The binder covers a patch on a bacterial FMN-binding protein where a loop carrying phenylalanine and proline lies near a second, more polar loop and a helical tyrosine. It is a helical minibinder of 75 residues.

Target sequence: MEGLHDIPIHDVDLSKVSDGVYEGNYETFPVSVTVEVSVKNGEITEIRLIRHINGQGKEAESVIGEVVENQTLQVDTVSGATYSSKVILLAVEDALKKGLT

Starting binder: MSKEEKDRQARAFFTAALKEFPNSEEIIMLAAEVMEIIRESGDKEEIKSVYRRVLEIVDSEEVKELYEEFVRLTN

Co-folded model of the target and the binder:
Amino acid sequence: MEGLHDIPIHDVDLSKVSDGVYEGNYETFPVSVTVEVSVKNGEITEIRLIRHINGQGKEAESVIGEVVENQTLQVDTVSGATYSSKVILLAVEDALKKGLT
Amino acid sequence: MSKEEKDRQARAFFTAALKEFPNSEEIIMLAAEVMEIIRESGDKEEIKSVYRRVLEIVDSEEVKELYEEFVRLTN
């Protein structure tokens, strides 16, 4: 528990991310996440959940939706972050880093 | 049991439990708790306590057998 909640989620400067579709991965037992993140004109247009092992689908949809709506990985909601939601955000961060110019 | 053996056994235990309840936040958090115990102390009684809590949720012969294996190997 202490390991995952101590890992910061860094926001990525979207103006520096090239147009494209990027695959991101993050795994910490027992949760595993793979996403595809679509970027166009410095905006995240879509996040697809490709693989989601031992996580809640509704929570995943909510987290992904907040990222796309707010254009930031800093999605501190009133409901707080769960273990699974943090793994999702770290996978999205991984994907966006691959598009940095 | 070494930390490595406890880690392997815990992963098997929670993999089996999550086959029955793959989206259970409670079981996921219990898995994280056991991994932390193994990392910090490896205390067998703390690990057994968490495993028993999982057995209150999961009615699976595979999970029960893995619990009984842990008890045997740590006694």
């Amino acid at each position: 528990m202490e390991g995952l909640h101590d890992i910061p989620i860094h926001d990525v400067d979207l103006s520096k991310v090239s147009d494209g579709v990027y695959e991101g991965n993050y795994e910490t037992f027992p949760v595993s996440v793979t996403v595809e993140v679509s970027v166009k004109n410095g905006e995240i247009t879509e996040i697809r959940l490709i693989r989601h092992i031992n996580g809640q689908g509704k929570e995943a949809e909510s987290v992904i939706g907040e990222v796309v709506e707010n254009q930031t990985l800093q999605v501190d909601t009133v409901s707080g972050a769960t273990y699974s939601s943090k793994v999702i955000l770290l996978a999205v961060e991984d994907a966006l880093k691959k598009g940095l110019t | 049991m070494s930390k490595e053996e406890k880690d392997r056994q815990a992963r098997a235990f929670f993999t089996a439990a999550l086959k029955e309840f793959p989206n259970s936040e409670e079981i996921i958090m219990l898995a994280a708790e056991v991994m932390e115990i193994i990392r910090e102390s490896g205390d067998k009684e703390e690990i057994k306590s968490v495993y028993r809590r999982v057995l209150e949720i999961v009615d699976s012969e595979e999970v029960k057998e893995l619990y009984e294996e842990f008890v045997r190997l740590t006694n």

All structures and effects on binding here are computed, and none has been tested by experiment. Each candidate mutates the reference, the best binder so far, which at first is the starting design.

Leu18, in the binder's first helix, rests against the target's Pro30. Does mutating leucine 18 to glutamate improve complementarity at the interface? No, predicted binding worsens, and the candidate has no reliable placement on the target. A charged carboxylate is probably a poor partner for the nonpolar proline ring.

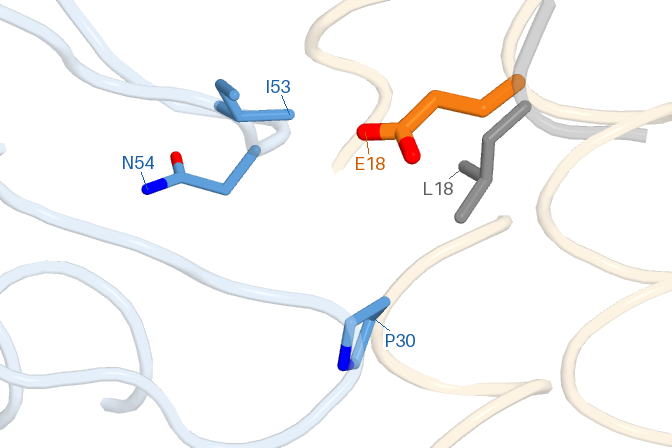
Leucine 18 to glutamate near the target's Pro30, Ile53 and Asn54, with the old side chain gray, the new one orange and target residues blue. Only one of the repeated predictions is pictured each time, with dashes for its possible hydrogen bonds; the description keeps to bonds found in a majority of the models.

Ile28, in the binder's second helix, touches the target's Pro30, Asn54 and Tyr83. Does isoleucine 28 to tyrosine strengthen or weaken the complex? It is predicted to weaken it, leaving the binding arrangement uncertain. The aromatic ring may be too large for the space among these residues.

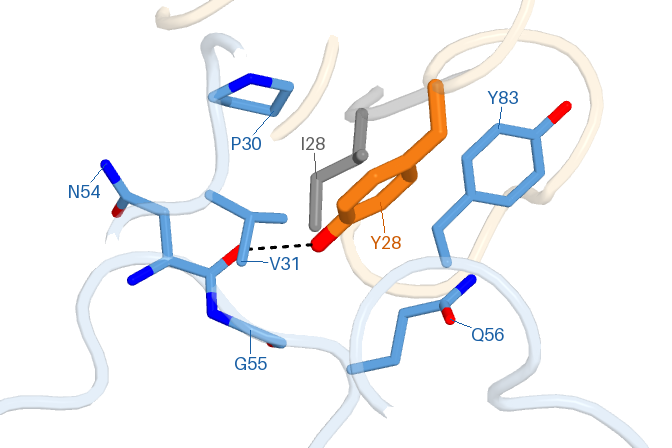
Isoleucine 28 to tyrosine, with the target's Pro30, Asn54 and Tyr83.

In which direction does leucine 18 to threonine, at the binder's contact with target Pro30, shift affinity? Downward, by the prediction, and no dependable pose emerges. Threonine is uncharged but short and polar, so together with glutamate it suggests that this position needs leucine's nonpolar reach.

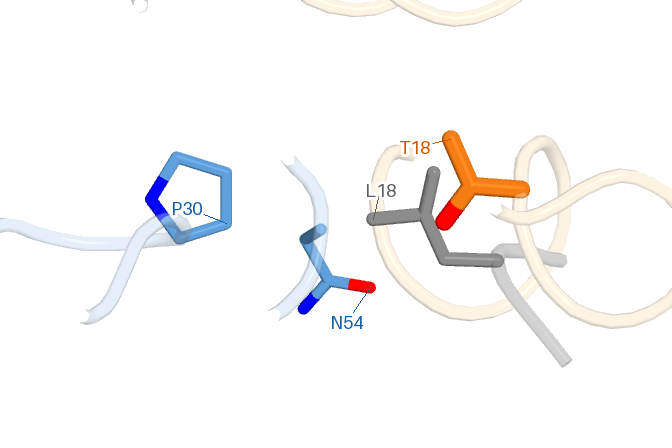
Leucine 18 to threonine beside the target's Pro30 and Asn54.

Glu68, in the binder's fourth helix, has no lasting contact with the target. Does glutamate 68 to aspartate improve the fit? No, predicted binding is about the same, and the reference stays. Aspartate keeps the charge and likewise makes no steady contact.

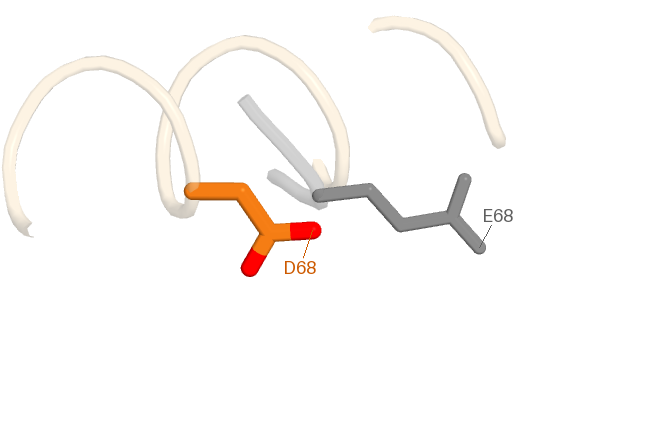
Glutamate 68 to aspartate, with no target residue close enough to draw.

Ala32, in the binder's second helix, lies against the target's Tyr83. Is the complex stronger or weaker with alanine 32 to isoleucine? Stronger in the model, and this candidate becomes the reference. Ile32 still meets Tyr83, and its larger hydrocarbon side chain probably covers more of the ring.

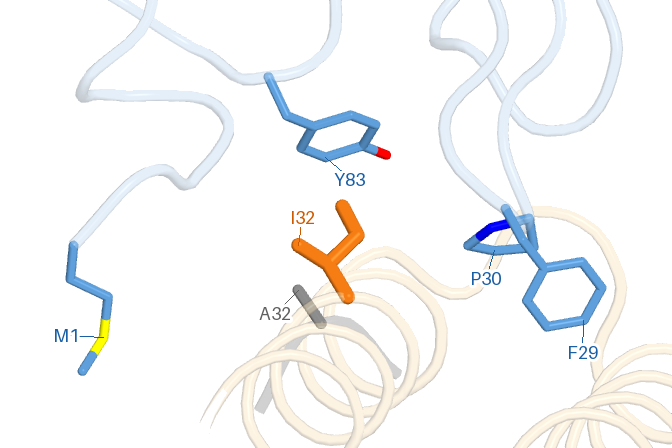
Alanine 32 to isoleucine, with the target's Phe29, Pro30 and Tyr83.

Predict how affinity shifts with isoleucine 28 to valine, where the binder meets the target's Pro30, Asn54 and Tyr83. Expected affinity rises, and the mutation is carried forward. Valine keeps all three partners with one carbon fewer. It may sit more comfortably in a tight space while preserving isoleucine's branch at the beta carbon, next to the backbone.

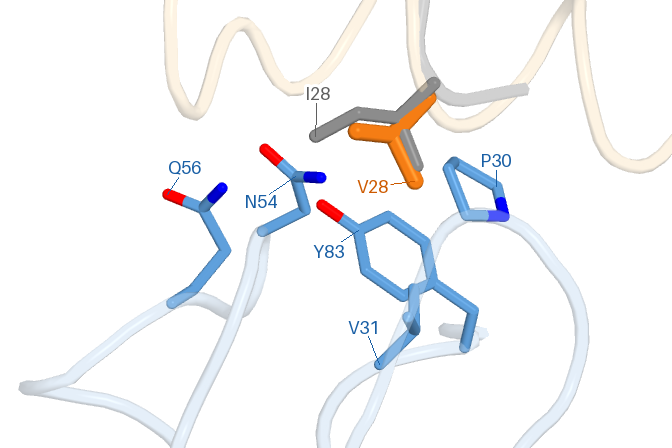
Isoleucine 28 to valine among the target's Pro30, Asn54 and Tyr83.

The binder's Ile32 leans on target Tyr83. Does isoleucine 32 to phenylalanine improve complementarity? No, predicted binding is far worse, and the model cannot place the binder with confidence. Aromatic rings can stack favorably, but this rigid one probably exceeds the available room.

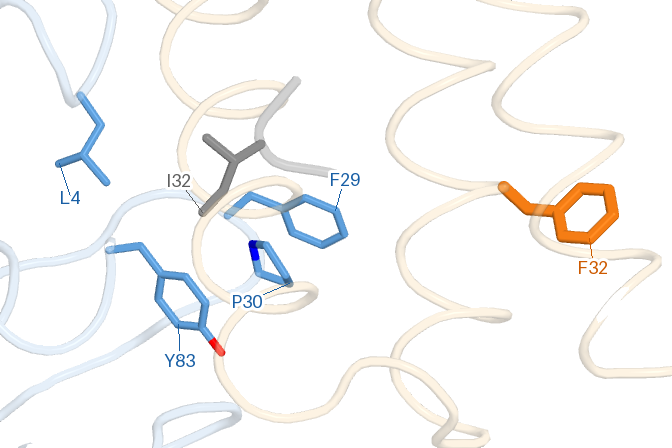
Isoleucine 32 to phenylalanine, laid onto the reference's pose near the target's Phe29, Pro30 and Tyr83.

Ala31, in the binder's second helix, touches the target's Pro30. Does alanine 31 to valine strengthen or weaken the complex? It weakens the modeled complex greatly. Val31 reaches target Phe29 as well as Pro30, and binder Leu18 gains target Asn54. However, the binder's Glu25 and Met29 leave Tyr83, and its Glu36 loses a hydrogen bond to the backbone of target Leu4. The added bulk seems to pry the helix away from other partners.

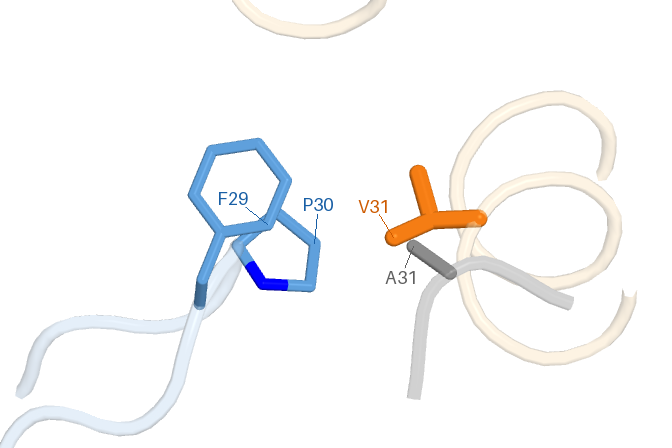
Alanine 31 to valine against the target's Phe29 and Pro30.

The binder's Val28 sits among target residues Pro30, Asn54 and Tyr83. Which way does valine 28 to leucine move affinity? Sharply downward in the prediction, with no convincing pose. Leucine is the same size as the tolerated isoleucine but branches farther out, which points to shape as the problem.

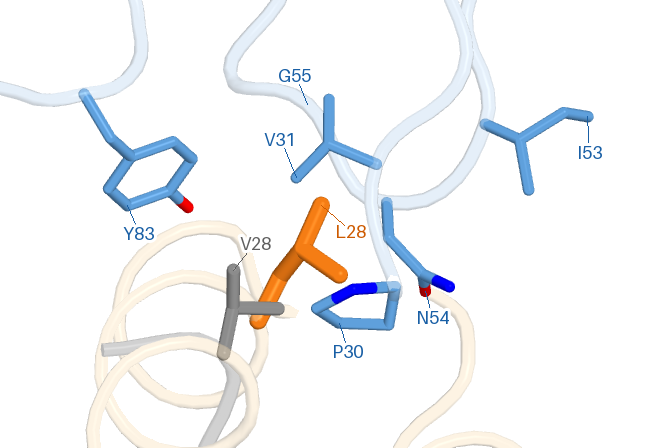
Valine 28 to leucine, laid onto the reference's pose with the target's Pro30, Asn54 and Tyr83.

Does valine 28 to alanine improve the binder's fit against those same three target residues? No, computed binding is much worse, and the binder's position becomes uncertain. A lone methyl group probably leaves the space underfilled, so trimming helps only as far as valine.

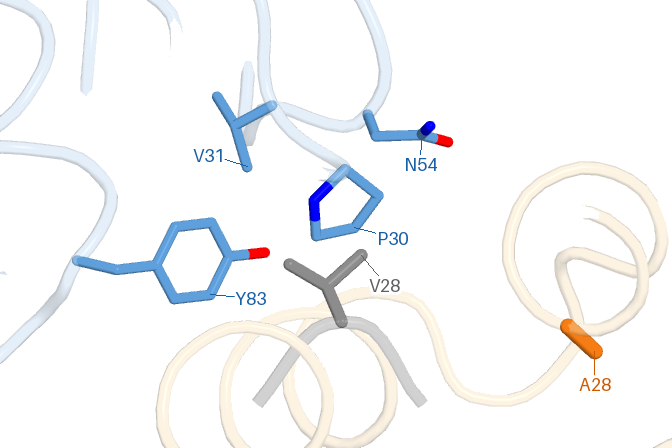
Valine 28 to alanine, overlaid on the reference's pose near the target's Pro30, Asn54 and Tyr83.

Does valine 28 to tyrosine, again facing the target's Pro30, Asn54 and Tyr83, strengthen or weaken the complex? The prediction is a much weaker complex with no settled arrangement. Tyrosine has now fared poorly here in two backgrounds, consistent with a space too confined for its ring.

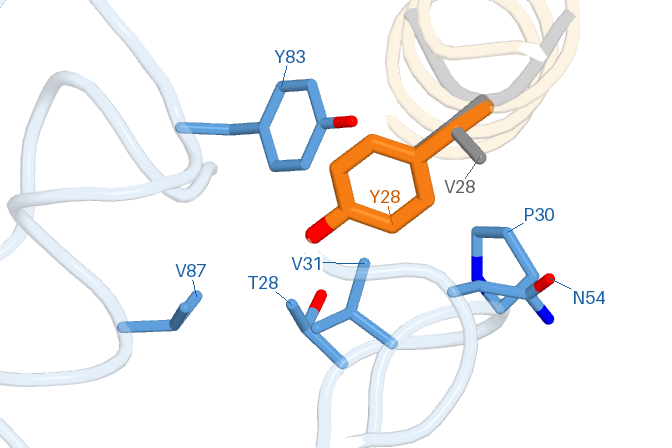
Valine 28 to tyrosine, laid onto the reference's pose among the target's Pro30, Asn54 and Tyr83.

Predict the shift in affinity from alanine 31 to tryptophan, where the binder's methyl group meets target Pro30. Modeled affinity drops. Trp31 contacts the target's Phe29 and Pro30 and forms a hydrogen bond to the Phe29 backbone, but the binder shifts, and its Glu25, Val28 and Met29 all lose Tyr83. As with valine, local gains appear to cost packing elsewhere. The new hydrogen bond may explain why the penalty is smaller.

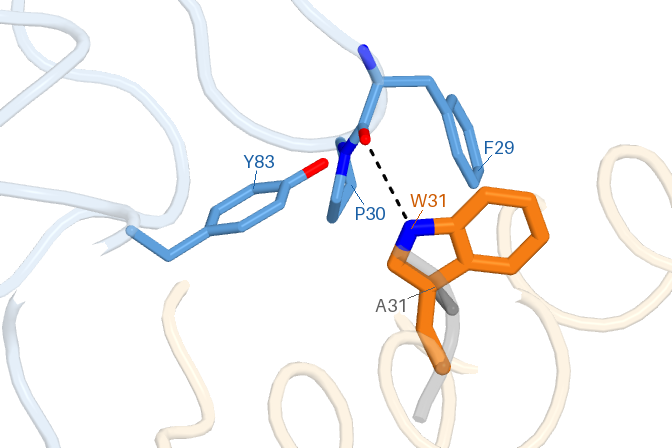
Alanine 31 to tryptophan, with the target's Phe29, Pro30 and Tyr83.

Ala10, in the binder's first helix, makes no persistent contact with the target. Does alanine 10 to phenylalanine improve complementarity? No, predicted binding falls steeply, and no reliable pose is found. The contacts do not explain this, though a large ring might disturb the packing of the binder's own helices.

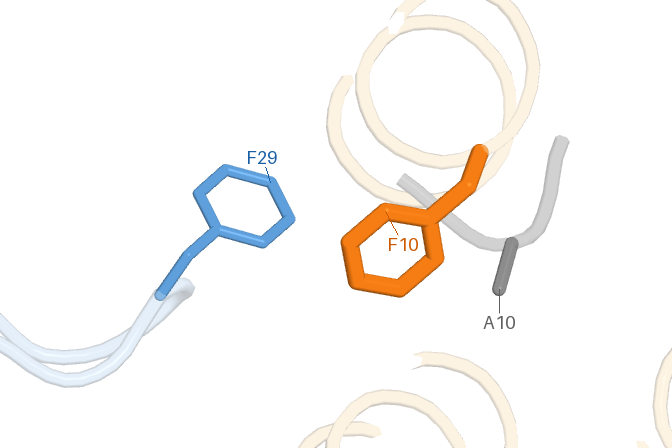
Alanine 10 to phenylalanine near the target's Phe29.

Glu25, early in the binder's second helix, lies against target Tyr83 in the current reference. Does glutamate 25 to arginine strengthen or weaken the complex? It is predicted to strengthen it, giving a new reference. Arg25 rests along the target's Gln56 and forms a salt bridge with its Glu59. Elsewhere, binder Leu18 gains target Asn54, while binder Glu36 loses its hydrogen bond to the Leu4 backbone. The benefit probably comes from offering an acidic neighbor a long, positive side chain in place of a negative one.

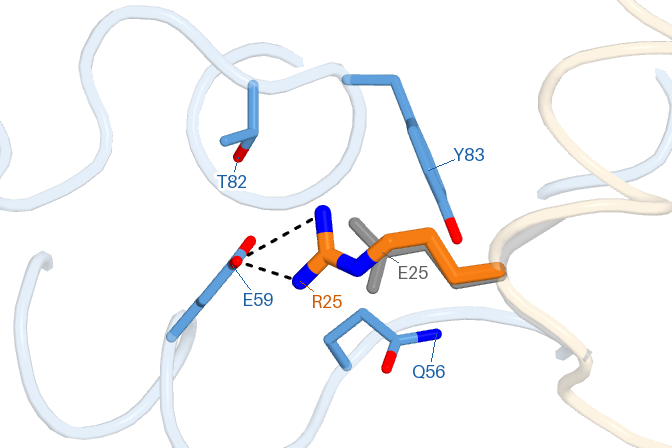
Glutamate 25 to arginine, with the target's Gln56, Glu59 and Tyr83.

In which direction does isoleucine 32 to leucine, at the binder's contact with target Tyr83, shift affinity? Upward in the model, and the mutation is kept. Leu32 touches both Tyr83 and Pro30, and binder Arg39 gains a hydrogen bond to the backbone of target Glu2. Leucine's more distant branch seems to span the two rings without phenylalanine's bulk. The same side chain fared badly one turn away at position 28, so each site has its own preferred shape.

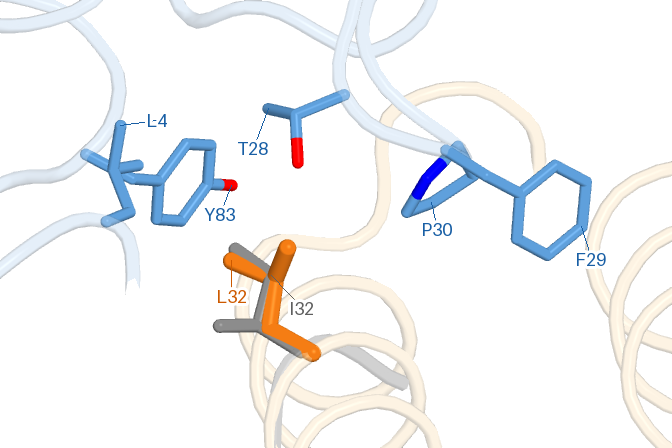
Isoleucine 32 to leucine, with the target's Phe29, Pro30 and Tyr83.

Phe14, in the binder's first helix, sits against the target's Phe29. Does phenylalanine 14 to glutamate improve the fit? No, expected binding is far worse, and the binder has no trustworthy placement. The likely cause is the exchange of an aromatic contact for a charge that is costly to bury.

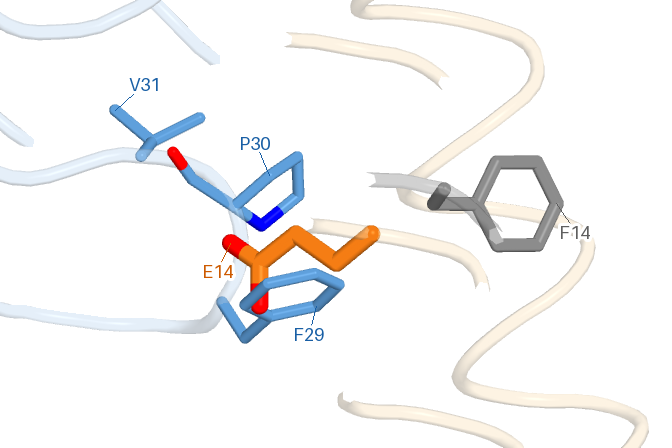
Phenylalanine 14 to glutamate, laid onto the reference's pose near the target's Phe29, Pro30 and Val31.

The best design overall combines glutamate 25 to arginine, isoleucine 28 to valine and alanine 32 to leucine, the last reached by way of isoleucine. Its interface is modeled with confidence, and its predicted binding is far better than that of the starting design.

Final binder: MSKEEKDRQARAFFTAALKEFPNSREIVMLALEVMEIIRESGDKEEIKSVYRRVLEIVDSEEVKELYEEFVRLTN

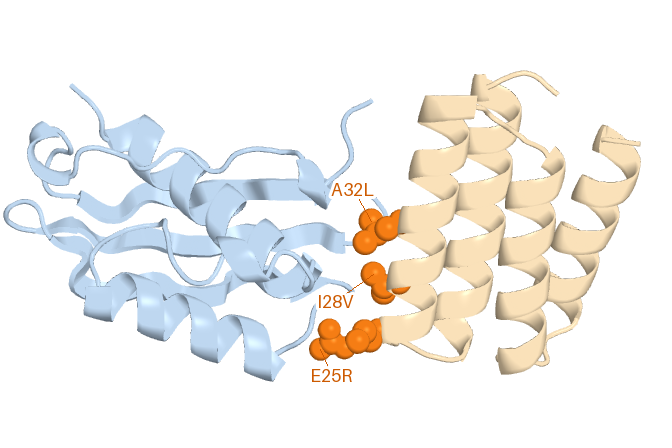
The final complex, with the target pale blue, the binder pale orange and the side chains that differ from the start as orange spheres.

Against this target, the predictions favor a closely fitted nonpolar surface over Phe29, Pro30 and Tyr83. On the binder, that means an aromatic Phe14 against Phe29, a nonpolar Leu18 and a small Ala31 against Pro30, a compact, beta-branched Val28 among Pro30, Asn54 and Tyr83, and Leu32 spanning Pro30 and Tyr83. At the edge, they favor a positive Arg25 that reaches the target's Glu59. The binder's Arg11, Asn23, Met29, Met35, Arg39 and Glu40 also make contacts, but their preferences are untested.

The models argue against polar or charged replacements at binder positions 14 and 18, aromatic rings at 10, 28 and 32, leucine or alanine at 28, and anything larger than alanine among the residues tried at 31. Extra contacts at one position appear to be a poor trade when they pull the second helix away from the target's Tyr83.